Mutating a minibinder against an ASCH domain protein

The target was an ASCH domain-containing protein from Bacteria candidate phyla.

Target sequence: MCTHKMKLEREPFEKIIRGQKIIESRLYDEKRRQINIGDHIEFISIRNPSKKILTKVKALYRYDSFKDLFSDLPSDYFGSISKTELIREIKTFYSEDEERKYGVIGIKIELLK

Starting binder: MKKRVIEVDIDKDRKVRVTLYTEDDGEVRMILKFSSKKGRKIEEDVALIRGKDAKEYYKKIKELILEDREEEILKLI

Here is the predicted structure of the unmutated complex.
Amino acid sequence: MCTHKMKLEREPFEKIIRGQKIIESRLYDEKRRQINIGDHIEFISIRNPSKKILTKVKALYRYDSFKDLFSDLPSDYFGSISKTELIREIKTFYSEDEERKYGVIGIKIELLK
Amino acid sequence: MKKRVIEVDIDKDRKVRVTLYTEDDGEVRMILKFSSKKGRKIEEDVALIRGKDAKEYYKKIKELILEDREEEILKLI
Repeated sequence: MCTHKMKLEREPFEKIIRGQKIIESRLYDEKRRQINIGDHIEFISIRNPSKKILTKVKALYRYDSFKDLFSDLPSDYFGSISKTELIREIKTFYSEDEERKYGVIGIKIELLK
Repeated sequence: MKKRVIEVDIDKDRKVRVTLYTEDDGEVRMILKFSSKKGRKIEEDVALIRGKDAKEYYKKIKELILEDREEEILKLI
């Protein structure tokens, strides 16, 4: 079991705390390839680095693209009201070239006490 | 061809991997892999499901995983 550190913007960070977001989406890059089911992820708020939450990895969803990922799973599990907003937001973080190079991963998490 | 992989633990000793392939012509096949740890040995069972049944099983398995009901996957087989 390993603990991974990942940064989050304030809104998704708060949604995990409220139980409104249970799947985090990322590129399946070298760092994410190290994550296994049962590992822990410590999320750190970018805007308030003293705020941290600990989660457990419950399931991994590996897809070719974010479009496929967001189409296959309910948008509310990602903390959003719509797939359109999910796609628009994710494009501000990752390019299509990176998406094709790495693929994508959804990480289902459980908030630990 | 599109590929989707879902991985989840049922418990400390058992895990499931679901791979869904969708061909360009729309044909679908699902590979369902069960892994069981028994002592130091790992036992694996594999089922291949095609067509409409693959779509139906995939939808149900995906729902069970999202709802934290992973152990019910074993009842589908």

All structures and outcomes here were computed rather than measured, so every effect on binding is a prediction.

The first trial made R4N and V8T in the binder's first strand, and predicted binding improved. R4 had rested against target Y63 and formed a salt bridge with target D72, while asparagine kept only the Y63 contact. T8 packed against target A59 as valine had, and its hydroxyl added a hydrogen bond to the backbone of target K58. That bond may have helped, though neither mutation was tested alone. Both entered the working design.

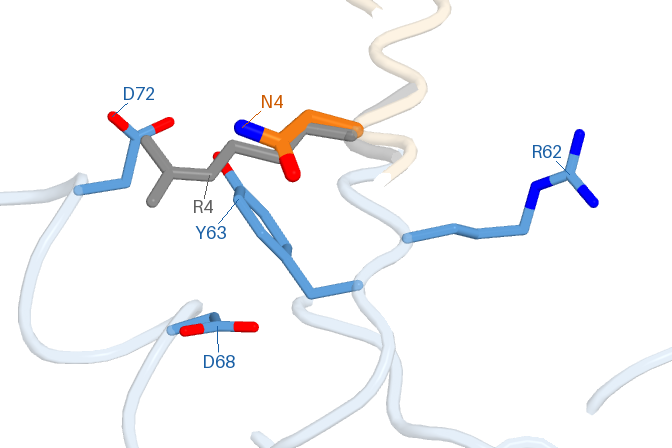
R4N near target R62, Y63, D68 and D72, with the old side chain gray, the new one orange and target residues blue. The close-ups each come from a single predicted structure, whose polar contacts are dashed; only those that persist from model to model count as bonds in the text.

D9G, further along that strand, improved predicted binding too. Aspartate had leaned on target I37, whereas glycine only grazed it and target K58. Binder L66 also lost a backbone hydrogen bond to target K108. Lost contacts hardly explain a gain, but removing a charge from beside a hydrophobic residue may have been favorable. D9G joined the working design.

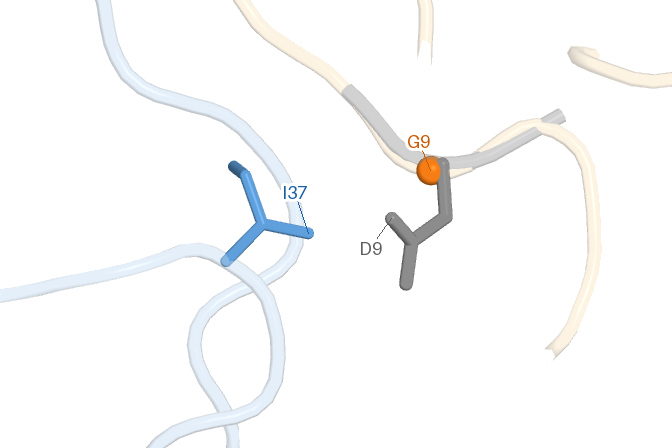
D9G beside target I37.

Next came E7Y in the first strand and L66F in the first helix, which sharply reduced predicted binding. E7 had touched target I37 and hydrogen-bonded, backbone to backbone, with target L60. L66 had nestled against target L73, P74 and Y77. The variant could not be placed reliably and was dropped. Either aromatic ring may have been too bulky.

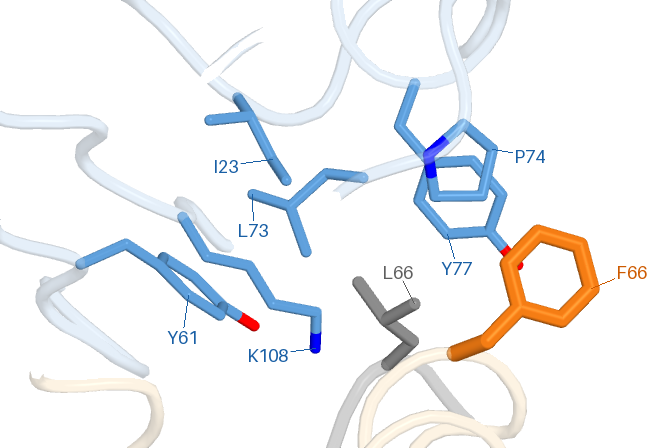
L66F overlaid on the working design's pose, with target I23, Y61, L73, P74, Y77 and K108.

With E27D, in the third strand, predicted binding was reduced. Neither acid made lasting contact with the target, so any effect was presumably indirect. Binder K2 lost its salt bridge to target D68, and binder R14 settled against target I37 and G38, near the like charge of target K56. Those electrostatic changes may have been the cost. E27 stayed.

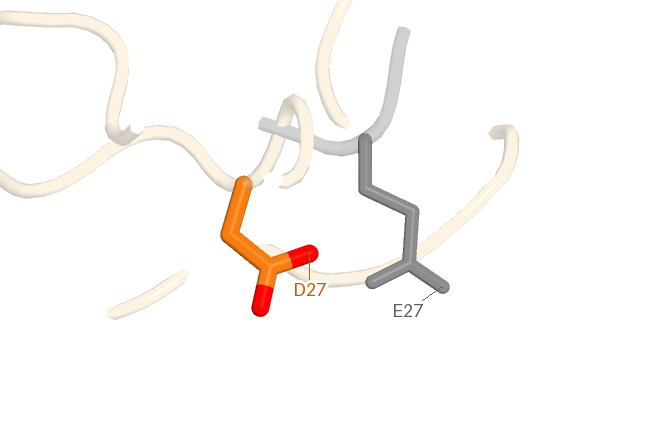
E27D in an overlay of the two binders, with no target residue near enough to draw.

The first-strand pair N4K and E7I reduced predicted binding and was set aside. Lysine kept the contact with target Y63 and added a salt bridge to target D72, while isoleucine preserved glutamate's contacts with target I37 and L60. However, binder V5 stopped packing against target R62, and binder D68 lost a salt bridge to target K58. A new charge pair did not guarantee a net gain.

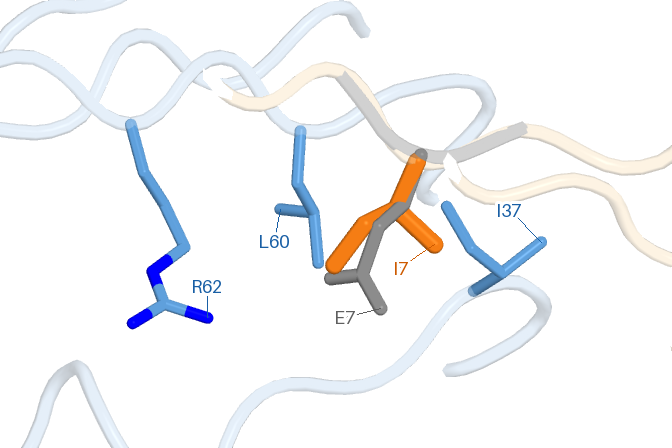
E7I, made alongside N4K, with target I37, L60 and R62.

E7N on its own greatly reduced predicted binding. Asparagine still touched target I37 and kept the backbone bond to target L60. Binder D68 lost its bridge to target K58, while binder L66 gained contacts with target Y61 and K108. These shifts did not explain so large a drop, though a shorter polar side chain may be a poor neighbor for I37. E7 was retained.

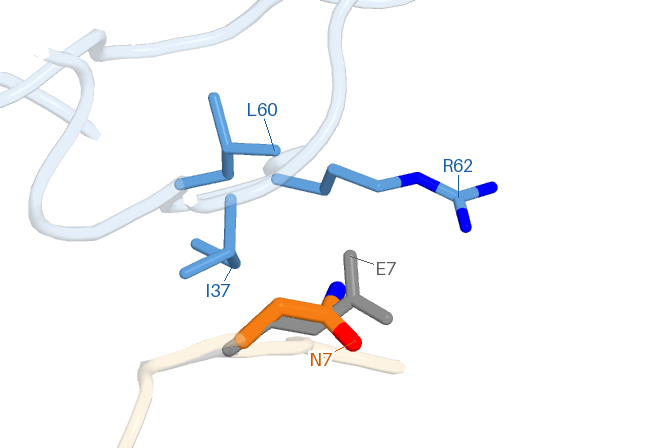
E7N with target I37, L60 and R62.

In the first helix, Y58Q left predicted binding essentially unchanged. Tyrosine had hydrogen-bonded to target Y63 and D72, whereas glutamine found no consistent partner, and binder K62 lost its bond to the backbone of target D72. These bonds apparently added little, perhaps because water could replace them. The working design kept Y58.

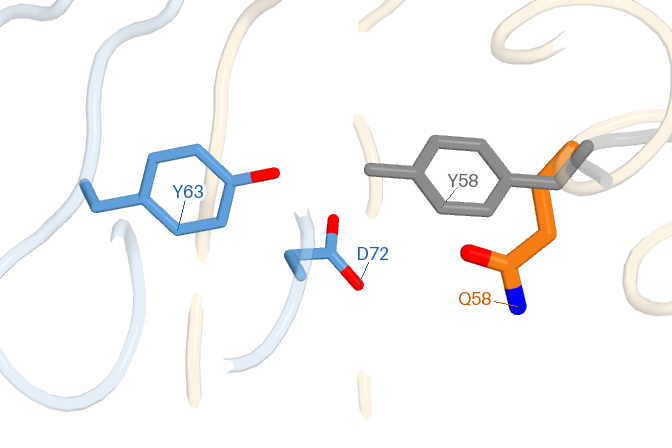
Y58Q with target Y63 and D72.

Back in the first strand, E7D reduced predicted binding severely. Aspartate has glutamate's charge but is one carbon shorter. It held neither the packing against target I37 nor the backbone bond to target L60, and the binder docked differently. Negative charge alone was evidently not enough here, and the mutation was discarded.

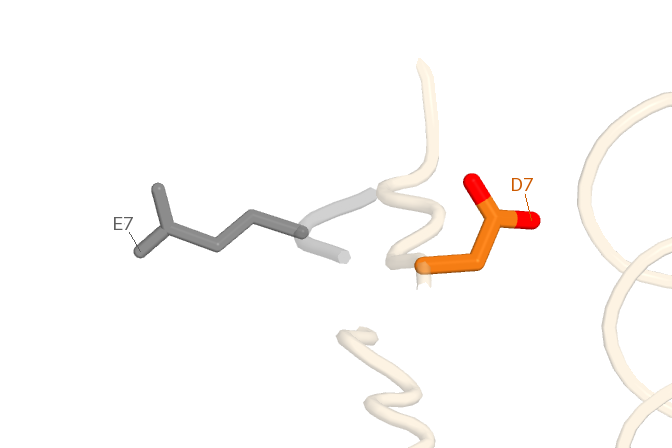
E7D with the two binders superimposed and no target residue within drawing range.

Y58F, which removed the hydroxyl from the helix tyrosine, made little difference to predicted binding and was not adopted. Phenylalanine lost the hydrogen bonds to target Y63 and D72 and only brushed those residues, again suggesting that the bonds were dispensable. The shifts at binder L66 and D68 matched those seen with E7N, making them an unlikely sole cause of that earlier drop.

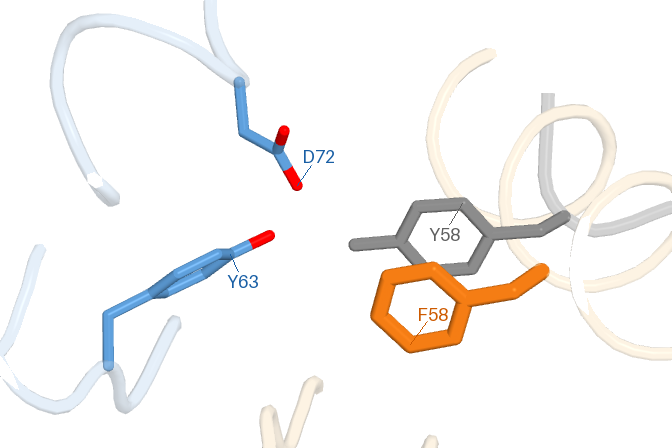
Y58F with target Y63 and D72.

The next trial put L66R in the first helix, and predicted binding was reduced. Leucine had covered target L73, P74 and Y77, but arginine retained only Y77. This largely hydrophobic patch probably suited a compact nonpolar side chain better than a long charged one. Leucine stayed.

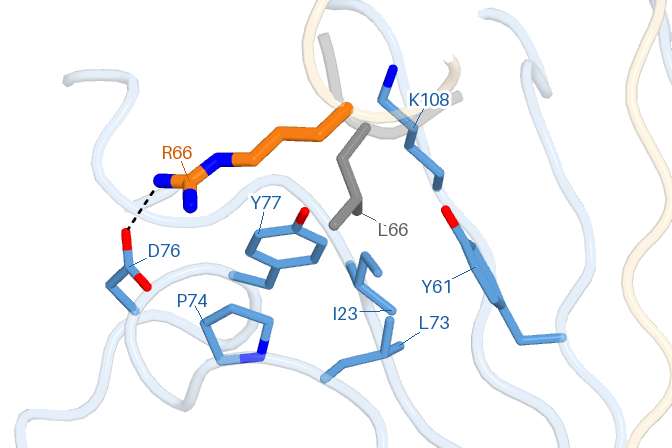
L66R among target I23, Y61, L73, P74, D76, Y77 and K108.

Combining G9F in the first strand with L66W in the helix reduced predicted binding by a wide margin. The binder took up a different position, where neither ring engaged the target consistently. Both glycine's light touch on target I37 and leucine's hydrophobic packing were gone. Crowding at either site could have been responsible, and the pair was rejected.

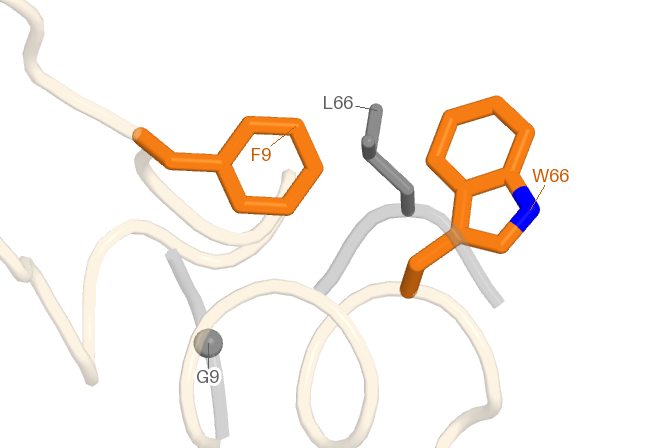
L66W and G9F in an overlay of the two binders, with no target residue close enough to show.

After I65M, also in the first helix, predicted binding was about the same. Methionine kept isoleucine's backbone hydrogen bond to target K108 and reached target Y61 as well. Binder E7 gained packing with target L60, and binder L66 gained contacts with target Y61 and Y77, while binder Y58 lost its bond to target Y63. The added contacts brought no clear benefit, so I65 remained.

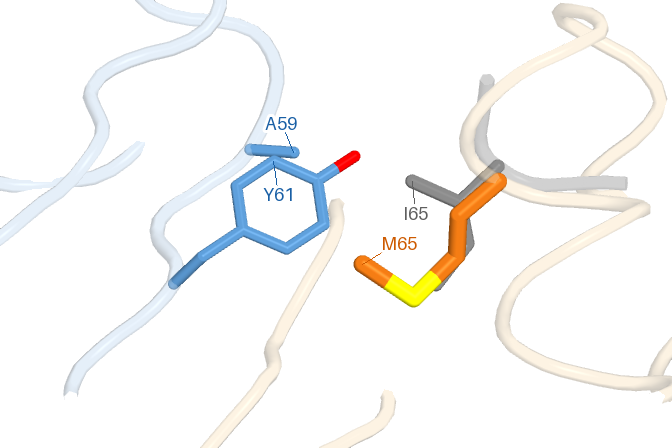
I65M with target A59 and Y61.

E7I was then paired with the loop mutation D25N, leaving predicted binding roughly unchanged. Binder position 25 had no regular target contact before or after. Isoleucine again maintained the contacts with target I37 and L60, and binder V5 again lost its packing against target R62. Isoleucine's hydrocarbon may have stood in for glutamate's nonpolar stem better than asparagine or aspartate could. The result also cast suspicion on N4K in the earlier pairing, unless D25N was masking a cost. Neither mutation was kept.

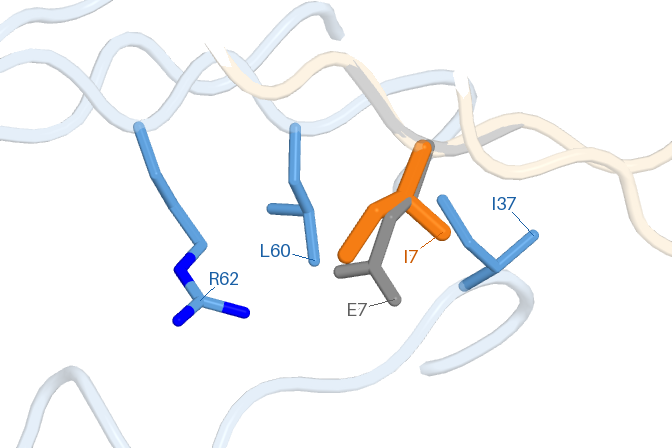
E7I, made alongside D25N, with target I37, L60 and R62.

K3A and I6K, both in the first strand, strongly reduced predicted binding and were dropped. K3 had only skimmed target R62 and D64, whereas I6 had packed against target Y61. No dependable model of the new complex emerged. Putting a charge in place of that hydrophobic contact seemed the likelier problem, but the two mutations were not separated.

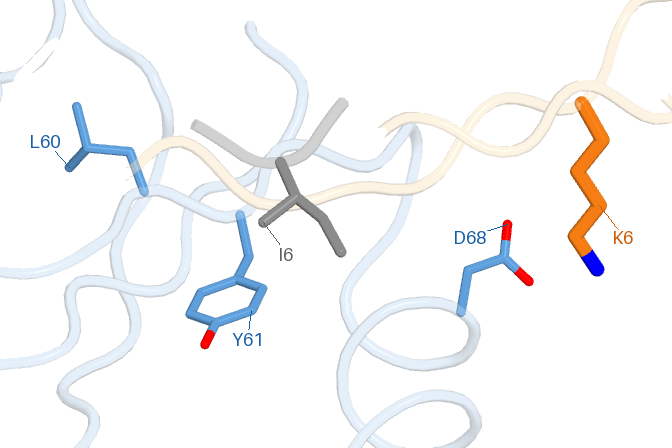
I6K overlaid on the working design's pose, with target L60, Y61 and D68.

When V5K in the first strand was combined with D68W in the loop after the helix, predicted binding was much reduced. V5 had paired its backbone with target R62 and packed against it, and binder D68 had formed salt bridges with target K58 and K108. The variant's placement was uncertain, but lysine might have been repelled by the arginine, and tryptophan cannot form salt bridges. The working design stayed as it was.

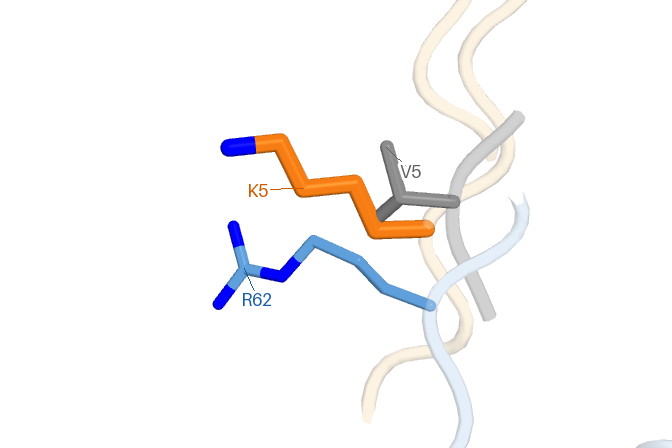
V5K beside target R62.

N4R with E7I, which restored the first strand's original arginine, reduced predicted binding and was not kept. Arginine held on to target Y63 and regained the salt bridge to target D72, and isoleucine preserved glutamate's contacts. As in the N4K trial, binder V5 lost its packing against target R62 and binder D68 its bridge to target K58. Since E7I had been tolerated alongside D25N, a long positive side chain at position 4 was the more plausible liability.

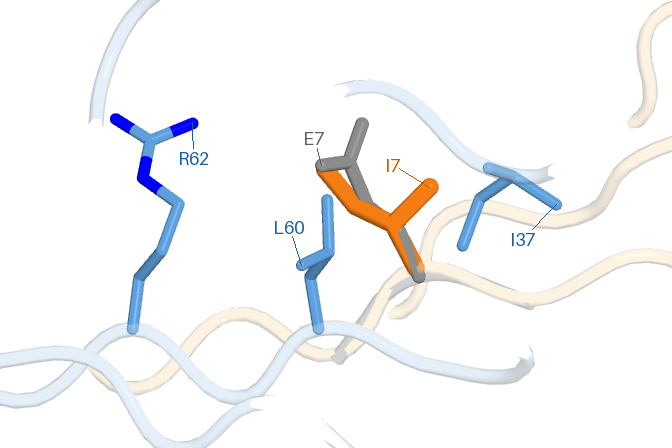
E7I, made alongside N4R, with target I37, L60 and R62.

The best design overall carried R4N, V8T and D9G. Its predicted binding was greatly improved over the start, and its interface was modeled with confidence.

Final binder: MKKNVIETGIDKDRKVRVTLYTEDDGEVRMILKFSSKKGRKIEEDVALIRGKDAKEYYKKIKELILEDREEEILKLI

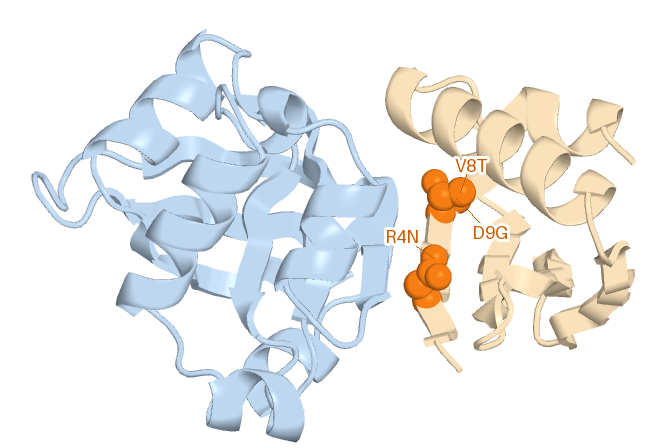
The final complex, with the target pale blue, the binder pale orange and side chains that differ from the start as orange spheres.

For this target, the predictions favor a binder whose first strand pairs with the backbone of target R62 and L60 through positions 5 and 7. Along that strand, they favor asparagine at 4 together with threonine at 8, and glycine over aspartate at 9. Glutamate suits position 7, with isoleucine apparently tolerated. In the helix, leucine at 66 fits the patch formed by target L73, P74 and Y77. The binder's nonpolar V5 and I6 look worth keeping, as does its acidic D68 facing target K58 and K108, though each was changed only as part of a pair. Binder positions 58 and 65 allow some latitude.

The predictions disfavor short polar residues at binder position 7, arginine at 66 and aspartate at 27. Less certainly, they argue against positive charges at 4, 5 and 6, and against bulky aromatic rings at 7, 9, 66 and 68.